The target, a SpoVG family protein from Eubacteriales: MATTVAARIDRLNNDDSKTKAYATLTINDAFAIHGVRLIQGKNGLFASMPSRTVTNEQGETEYVPFANPITKEASDAVRTCLVNAYNEAVEAQSEFNDMLNSDIEEVPDEEEPLTQSM

The starting binder, a nanobody: QVQLQESGGGLVQAGGSLRLSCAASGSISALRYRGWYRQAPGKQRELLASITINEVPYYADSVKDRFTISRDNAKNTVYLQINSLKPEDTAVYYCNSRRKISARRRRGYWGQGTQVTVSS

Backbone model:
Amino acid sequence: MATTVAARIDRLNNDDSKTKAYATLTINDAFAIHGVRLIQGKNGLFASMPSRTVTNEQGETEYVPFANPITKEASDAVRTCLVNAYNEAVEAQSEFNDMLNSDIEEVPDEEEPLTQSM
Amino acid sequence: QVQLQESGGGLVQAGGSLRLSCAASGSISALRYRGWYRQAPGKQRELLASITINEVPYYADSVKDRFTISRDNAKNTVYLQINSLKPEDTAVYYCNSRRKISARRRRGYWGQGTQVTVSS
Repeated sequence: MATTVAARIDRLNNDDSKTKAYATLTINDAFAIHGVRLIQGKNGLFASMPSRTVTNEQGETEYVPFANPITKEASDAVRTCLVNAYNEAVEAQSEFNDMLNSDIEEVPDEEEPLTQSM
Repeated sequence: QVQLQESGGGLVQAGGSLRLSCAASGSISALRYRGWYRQAPGKQRELLASITINEVPYYADSVKDRFTISRDNAKNTVYLQINSLKPEDTAVYYCNSRRKISARRRRGYWGQGTQVTVSS
């Protein structure tokens, strides 16, 4: 039985950092995971789950996720829905900003009525 | 050819709410994007909110706490819920859609507008 996942973009990052967005995942329409980040890695975008830090025996910081997918299918579904939601949010922001861009010429509908002349 | 028709305006007291509608007809299959504007007398038209065909909204900062845009693609209708109305929200509200022609050109479609008047 497949796990359903959905994503909501809570905030887009419009700077040049590797964190592109902050998101909330909903699992099976029943649980929400907050604080998910969409990160630009060298091989594309990936999901970073909310985590705590621990210090190992060498004094190095390690990240322990509070929640994570544990099957390949779930991992793929999470990444796919998050990337899709991100692309849609970027498009919505871009279309909104396009409406404000003074360099864009709006051409009126070709519909008559007739006479506009002048 | 695309026709856009706004409705739902009227007179309302401050603190009230209205739901505006924008129905589209004609050659609407290319309309992926719709927005709401308003224009008060003597002022420039102000972009308030937009929504994509996939129902993803975006808002101007000035209204994002009080206004909600939504759409019903089966009815070819876009809505603007406007809450906690103030006298400064008095304006003609216009529905708009655009189709990309090229990188710097868009074909714009506008409705005739619906008046919203907020009394104090």

Residues are numbered sequentially along each chain, not by an antibody scheme. The nanobody began against a target helix and the acidic tail beyond it. Its framework and CDR2 covered the helix around Ala92, Phe96 and Met99, while the arginine-rich CDR3 ran along the tail, pairing backbones with Glu105 and Val107. All structures and binding changes here were computed, not measured in the lab.

## Mutant 1: Arg98Phe and Arg107Gly

With Arg98Phe and Arg107Gly in CDR3, predicted affinity was lower. Arg98 had formed salt bridges with target Asp98 and Glu106, and Arg107 had lain against target Asp109 and Glu110. The mutant had no reliable pose. Removing two positive charges beside an acidic surface may have hurt, but neither change was tested alone.

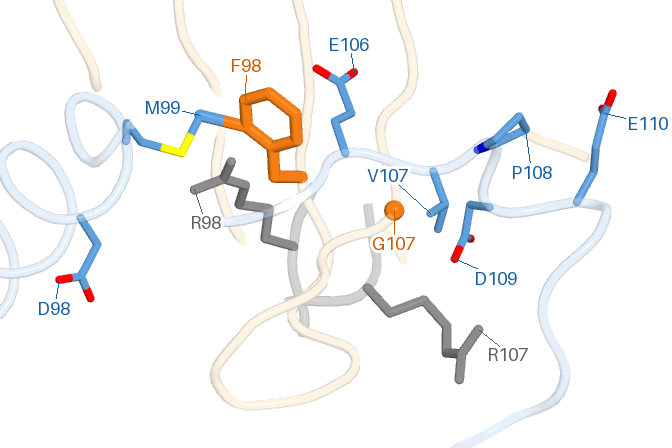
Arg98Phe and Arg107Gly near target Asp98, Glu106, Asp109 and Glu110, with old side chains gray, new ones orange and target residues blue. Dashes in these pictures mark polar contacts in a single prediction; the text counts only contacts that most of the models share.

## Mutant 2: Arg105Val

Arg105Val in CDR3 was computed to be unfavorable. Valine packed on target Val107 but gave up arginine's salt bridge to target Glu105. Although binder Arg106 gained a bridge to target Glu95, binder Tyr37 and Tyr58 lost helix contacts. A small hydrophobic contact apparently did not make up for these losses.

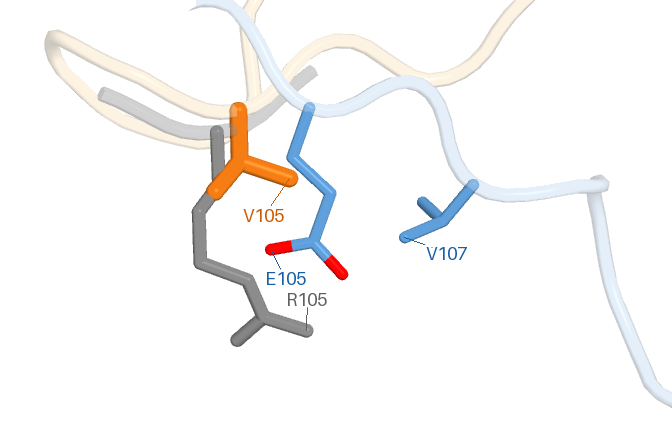
Arg105Val beside target Glu105 and Val107.

## Mutant 3: Ser50Ala

Predicted affinity fell sharply with Ser50Ala in CDR2. The serine had only grazed target Ala92 and Phe96, and the mutant could not be placed with confidence. Those faint contacts do not explain why removing one hydroxyl cost so much.

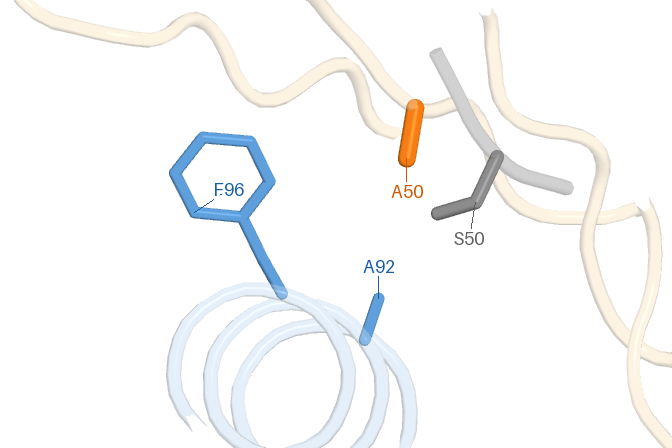
Ser50Ala near target Ala92 and Phe96.

## Mutant 4: Thr52Tyr

Thr52Tyr, also in CDR2, was predicted to impair binding severely. Threonine had rested on target Ala92, and no dependable pose emerged with tyrosine. A large ring may not fit where the loop lies so close to the helix.

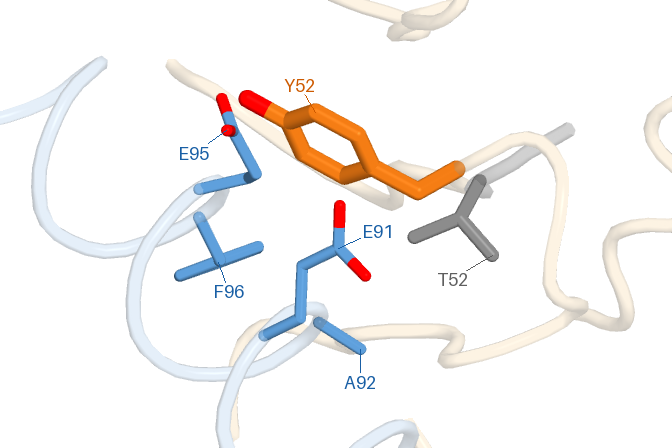
Thr52Tyr laid onto the earlier pose, near target Glu91, Ala92, Glu95 and Phe96.

## Mutant 5: Thr52Gly and Ile101Asn

Thr52Gly with Ile101Asn came out far behind in the prediction, and its placement was uncertain. Glycine removed the side chain touching target Ala92, while asparagine put a polar group where CDR3 had packed on target Val107. Either loss could have been responsible.

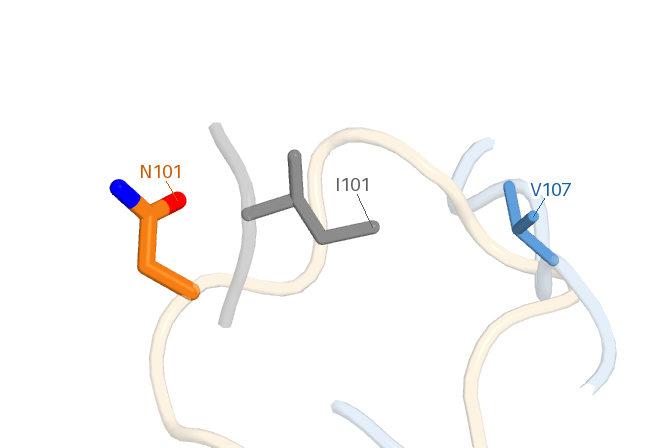
Ile101Asn laid onto the earlier pose, beside target Val107.

## Mutant 6: Pro57Val and Arg106Asn

Pro57Val and Arg106Asn together gave much lower predicted affinity and no trustworthy pose. Pro57 in CDR2 had hardly met target Ala92. Arg106 in CDR3 had done more, forming a salt bridge with target Asp98, packing on Ile104 and pairing backbones with Glu105 and Val107. Short, neutral asparagine cannot supply that bridge, making it the likelier, though unproven, cause.

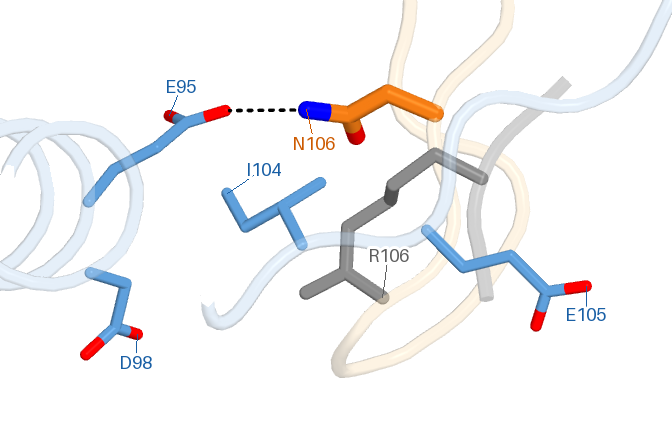
Arg106Asn among target Glu95, Asp98, Ile104 and Glu105.

## Mutant 7: Val56Thr and Arg98His

Predicted affinity rose with Val56Thr and Arg98His. Val56 in CDR2 had packed on target Glu88 and Ala92. Threonine, similar in shape but carrying a hydroxyl, instead hydrogen-bonded to the backbone of Ile9 on a target strand. His98 kept the contact with target Met99 but lost arginine's salt bridges, so those were evidently dispensable here.

Elsewhere, binder Arg32 and Glu55 gained bridges to target Glu88 and Arg8, respectively, while a few helix contacts disappeared. Reaching the strand may have helped, though the credit belongs to the pair. This became the running best.

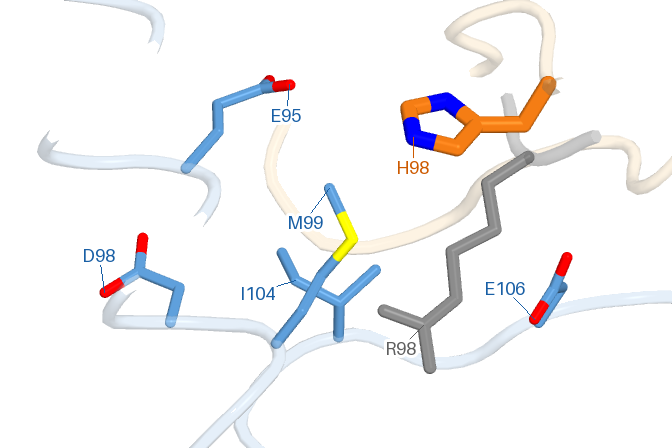
Arg98His near target Glu95, Asp98, Met99, Ile104 and Glu106.

## Mutant 8: Thr56Ala and Tyr109Arg

The combination of Thr56Ala and Tyr109Arg was computed to be strongly unfavorable. Alanine removed the hydroxyl at the target's Ile9 strand, and arginine replaced a CDR3 ring that had packed on target Asp109. Without a credible pose, the two effects could not be separated, but extra positive charge near the tail was not enough to carry the pair.

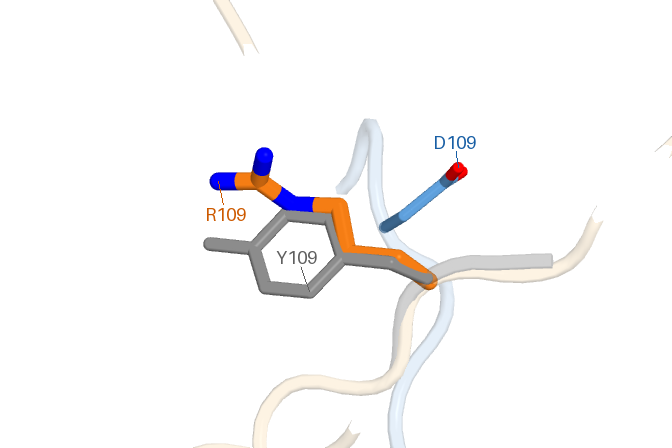
Tyr109Arg laid onto the earlier pose, next to target Asp109.

## Mutant 9: Tyr58Phe

Tyr58Phe in CDR2 was predicted to improve binding. Tyrosine had hydrogen-bonded to the backbone of target Ala89 and packed on Ala92, Gln93 and Phe96. Phenylalanine kept the packing without the bond, which suggests that the ring mattered and the hydroxyl was a poor fit for this largely nonpolar patch. Binder Arg106 also gained packing on target Glu95. The change was carried forward.

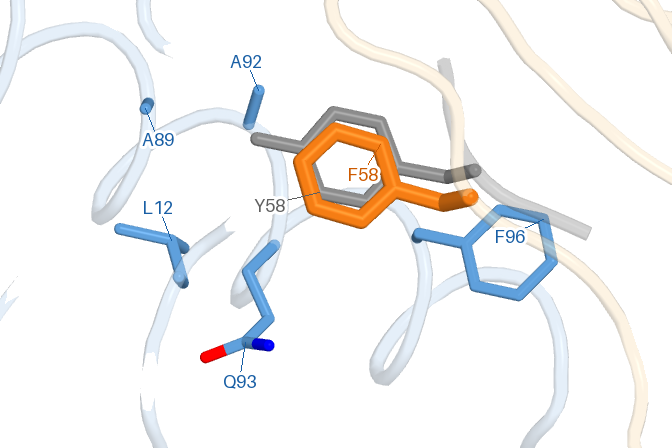
Tyr58Phe near target Leu12, Ala89, Ala92, Gln93 and Phe96.

## Mutant 10: Phe58Gly and Arg106Met

Phe58Gly with Arg106Met came out behind in the prediction. Glycine barely reached target Phe96, and methionine, though it packed around target Met99 and Ile104, lost the salt bridges to Glu95 and Asp98. The pose shifted, and CDR2 lost its bonds to target Arg8, Ile9 and Glu88. The pair seems to have loosened both the helix and tail anchors.

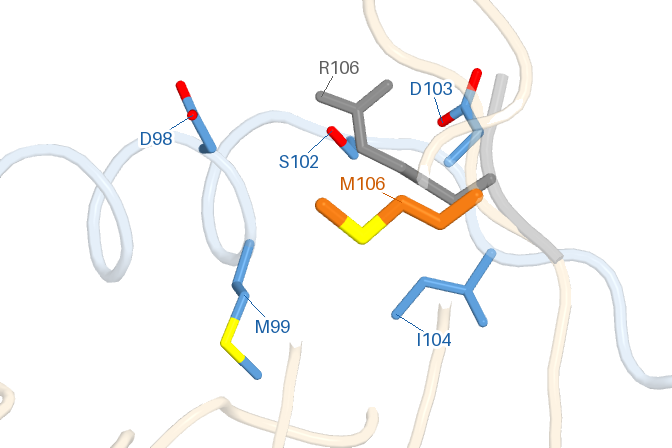
Arg106Met near target Asp98, Met99, Ser102, Asp103 and Ile104, with the old binder laid onto the new pose.

## Mutant 11: Ile101Val

Ile101Val left predicted affinity about the same, and was not kept. In the running best, this CDR3 isoleucine had no consistent target contact, and valine only brushed target Val107. There was probably little to gain or lose by trimming one carbon.

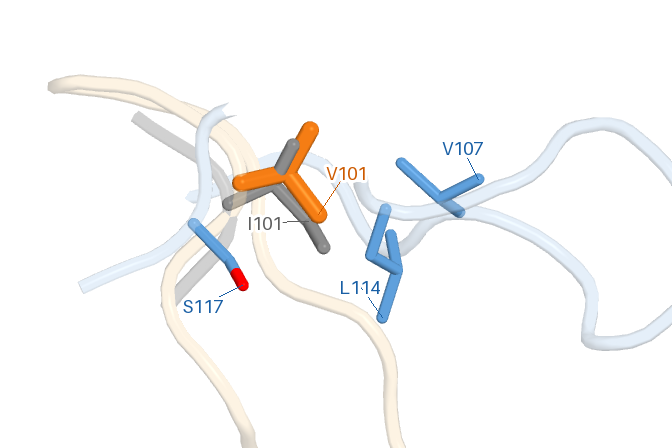
Ile101Val near target Val107, Leu114 and Ser117.

## Mutant 12: Arg32Lys and Tyr59Arg

Arg32Lys and Tyr59Arg made little difference to predicted affinity, so the running best stood. In CDR1, lysine formed a salt bridge with target Glu91 in place of arginine's with Glu88, trading one charge pair for another. In CDR2, both versions of residue 59 merely skimmed target Phe96.

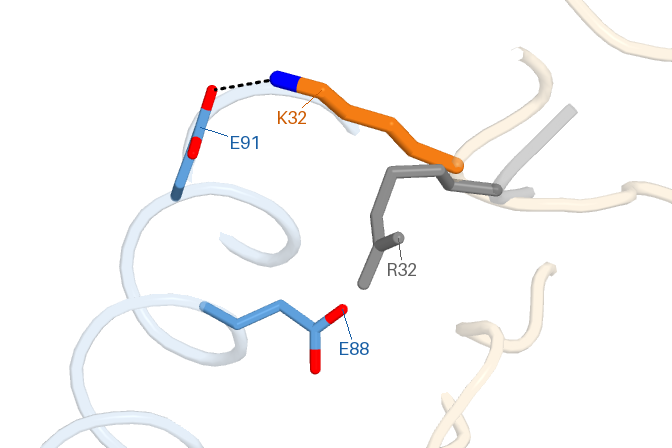
Arg32Lys beside target Glu88 and Glu91.

## Mutant 13: Thr52Ile

Predicted affinity dropped steeply with Thr52Ile, and no pose was convincing. Threonine was by now only lightly touching target Ala92, so lost packing explains little. Isoleucine's extra bulk or missing hydroxyl may have disturbed how CDR2 sat.

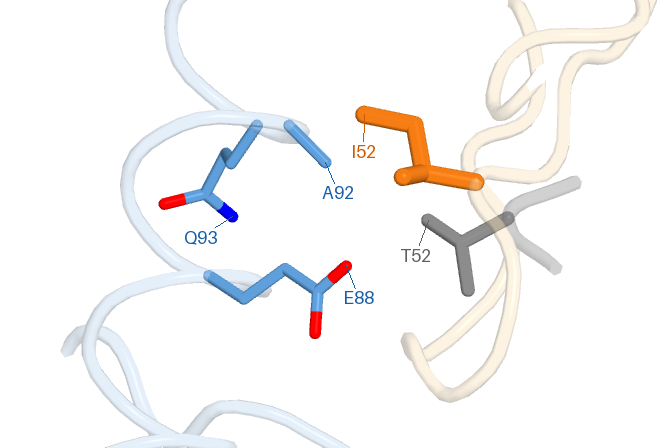
Thr52Ile laid onto the earlier pose, near target Glu88, Ala92 and Gln93.

## Mutant 14: Asn54Ser

With Asn54Ser in CDR2, predicted affinity was higher. Asparagine had hydrogen-bonded to target Glu88. Serine did so through both its side chain and its backbone, and also packed on target Ala85. Binder Thr52 gained its own hydrogen bond to Glu88, and binder Phe58 reached target Ala89, although Glu55 lost its bridge to target Arg8. The shorter side chain probably let the loop close around the glutamate. This became the running best.

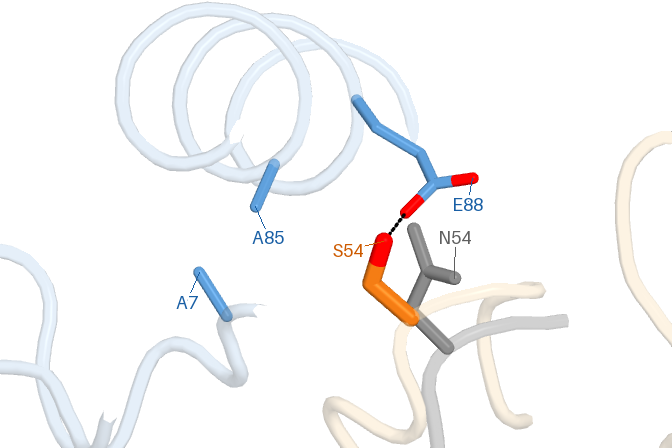
Asn54Ser near target Ala7, Ala85 and Glu88.

## Mutant 15: Arg32Lys and Thr52Ile

Pairing Arg32Lys with Thr52Ile was predicted to impair binding. Arg32 had by now formed a salt bridge with target Glu91, whereas lysine found no stable partner. Isoleucine packed on target Ala92 but could not hydrogen-bond to Glu88, and binder Ser54 lost its bonds to that glutamate too. The earlier results make Thr52Ile the stronger suspect.

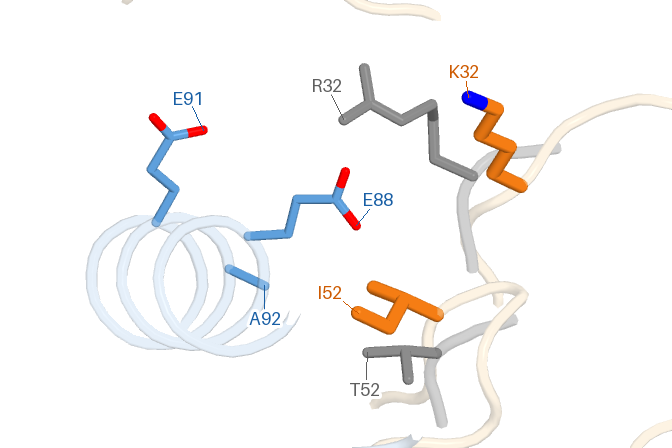
Thr52Ile and Arg32Lys near target Glu88, Glu91 and Ala92.

## Mutant 16: Thr52Lys

Thr52Lys came out far behind in the prediction. Lysine might seem a natural partner for target Glu88, but it made no lasting contact. The pose moved, breaking binder Ser54's bonds to Glu88 and Arg32's bridge to target Glu91. Threonine's compact shape and hydroxyl appear to suit this spot better than a long, charged chain.

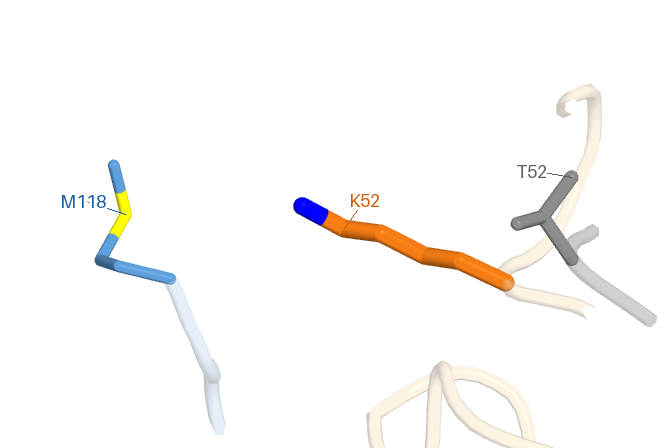
Thr52Lys with target Met118, the old binder laid onto the new pose.

## Mutant 17: Pro57Ala and Ile101Val

Predicted affinity held roughly level with Pro57Ala and Ile101Val, and neither was kept. Residue 57 made no regular target contact in either form, while Val101 grazed target Val107 and Glu112. Both positions seemed peripheral.

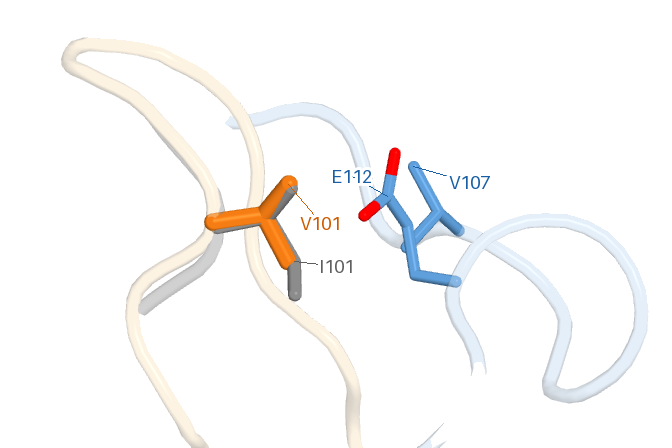
Ile101Val near target Val107 and Glu112.

## What this target wants

The best design overall was mutant 14, carrying Asn54Ser, Val56Thr, Tyr58Phe and Arg98His. Its modelled interface was confident, and its predicted affinity was far higher than at the start.

Its sequence: QVQLQESGGGLVQAGGSLRLSCAASGSISALRYRGWYRQAPGKQRELLASITISETPFYADSVKDRFTISRDNAKNTVYLQINSLKPEDTAVYYCNSHRKISARRRRGYWGQGTQVTVSS

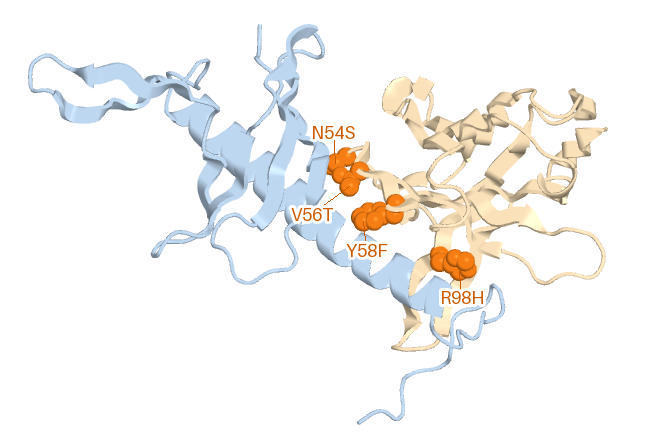
The whole final complex, with the target pale blue, the binder pale orange and the side chains that differ from the start as orange spheres.

The predictions favor small hydroxyl side chains in CDR2: Thr52 and Ser54 bonding to target Glu88, and Thr56 meeting the backbone of target Ile9. Along the helix they favor nonpolar packing, with binder Phe58 over target Ala89, Ala92, Gln93 and Phe96, and binder Leu47, never varied, over Phe96, Met99 and Leu100.

Positive charge appears useful where it has a partner, as with binder Arg32 at target Glu91 and binder Arg106 at target Glu95 and Asp98. CDR3 also holds the tail through backbone bonds to target Glu105 and Val107. Binder position 98 could do without arginine, with histidine resting on target Met99.

The predictions argue against replacing binder Thr52, where every mutant fared worse, and against Ser50Ala or Arg105Val. Removing the ring at 58 or the charge at 106 also looks risky, though both were tested only in pairs. Modest changes at binder positions 57, 59 and 101 offered no predicted gain.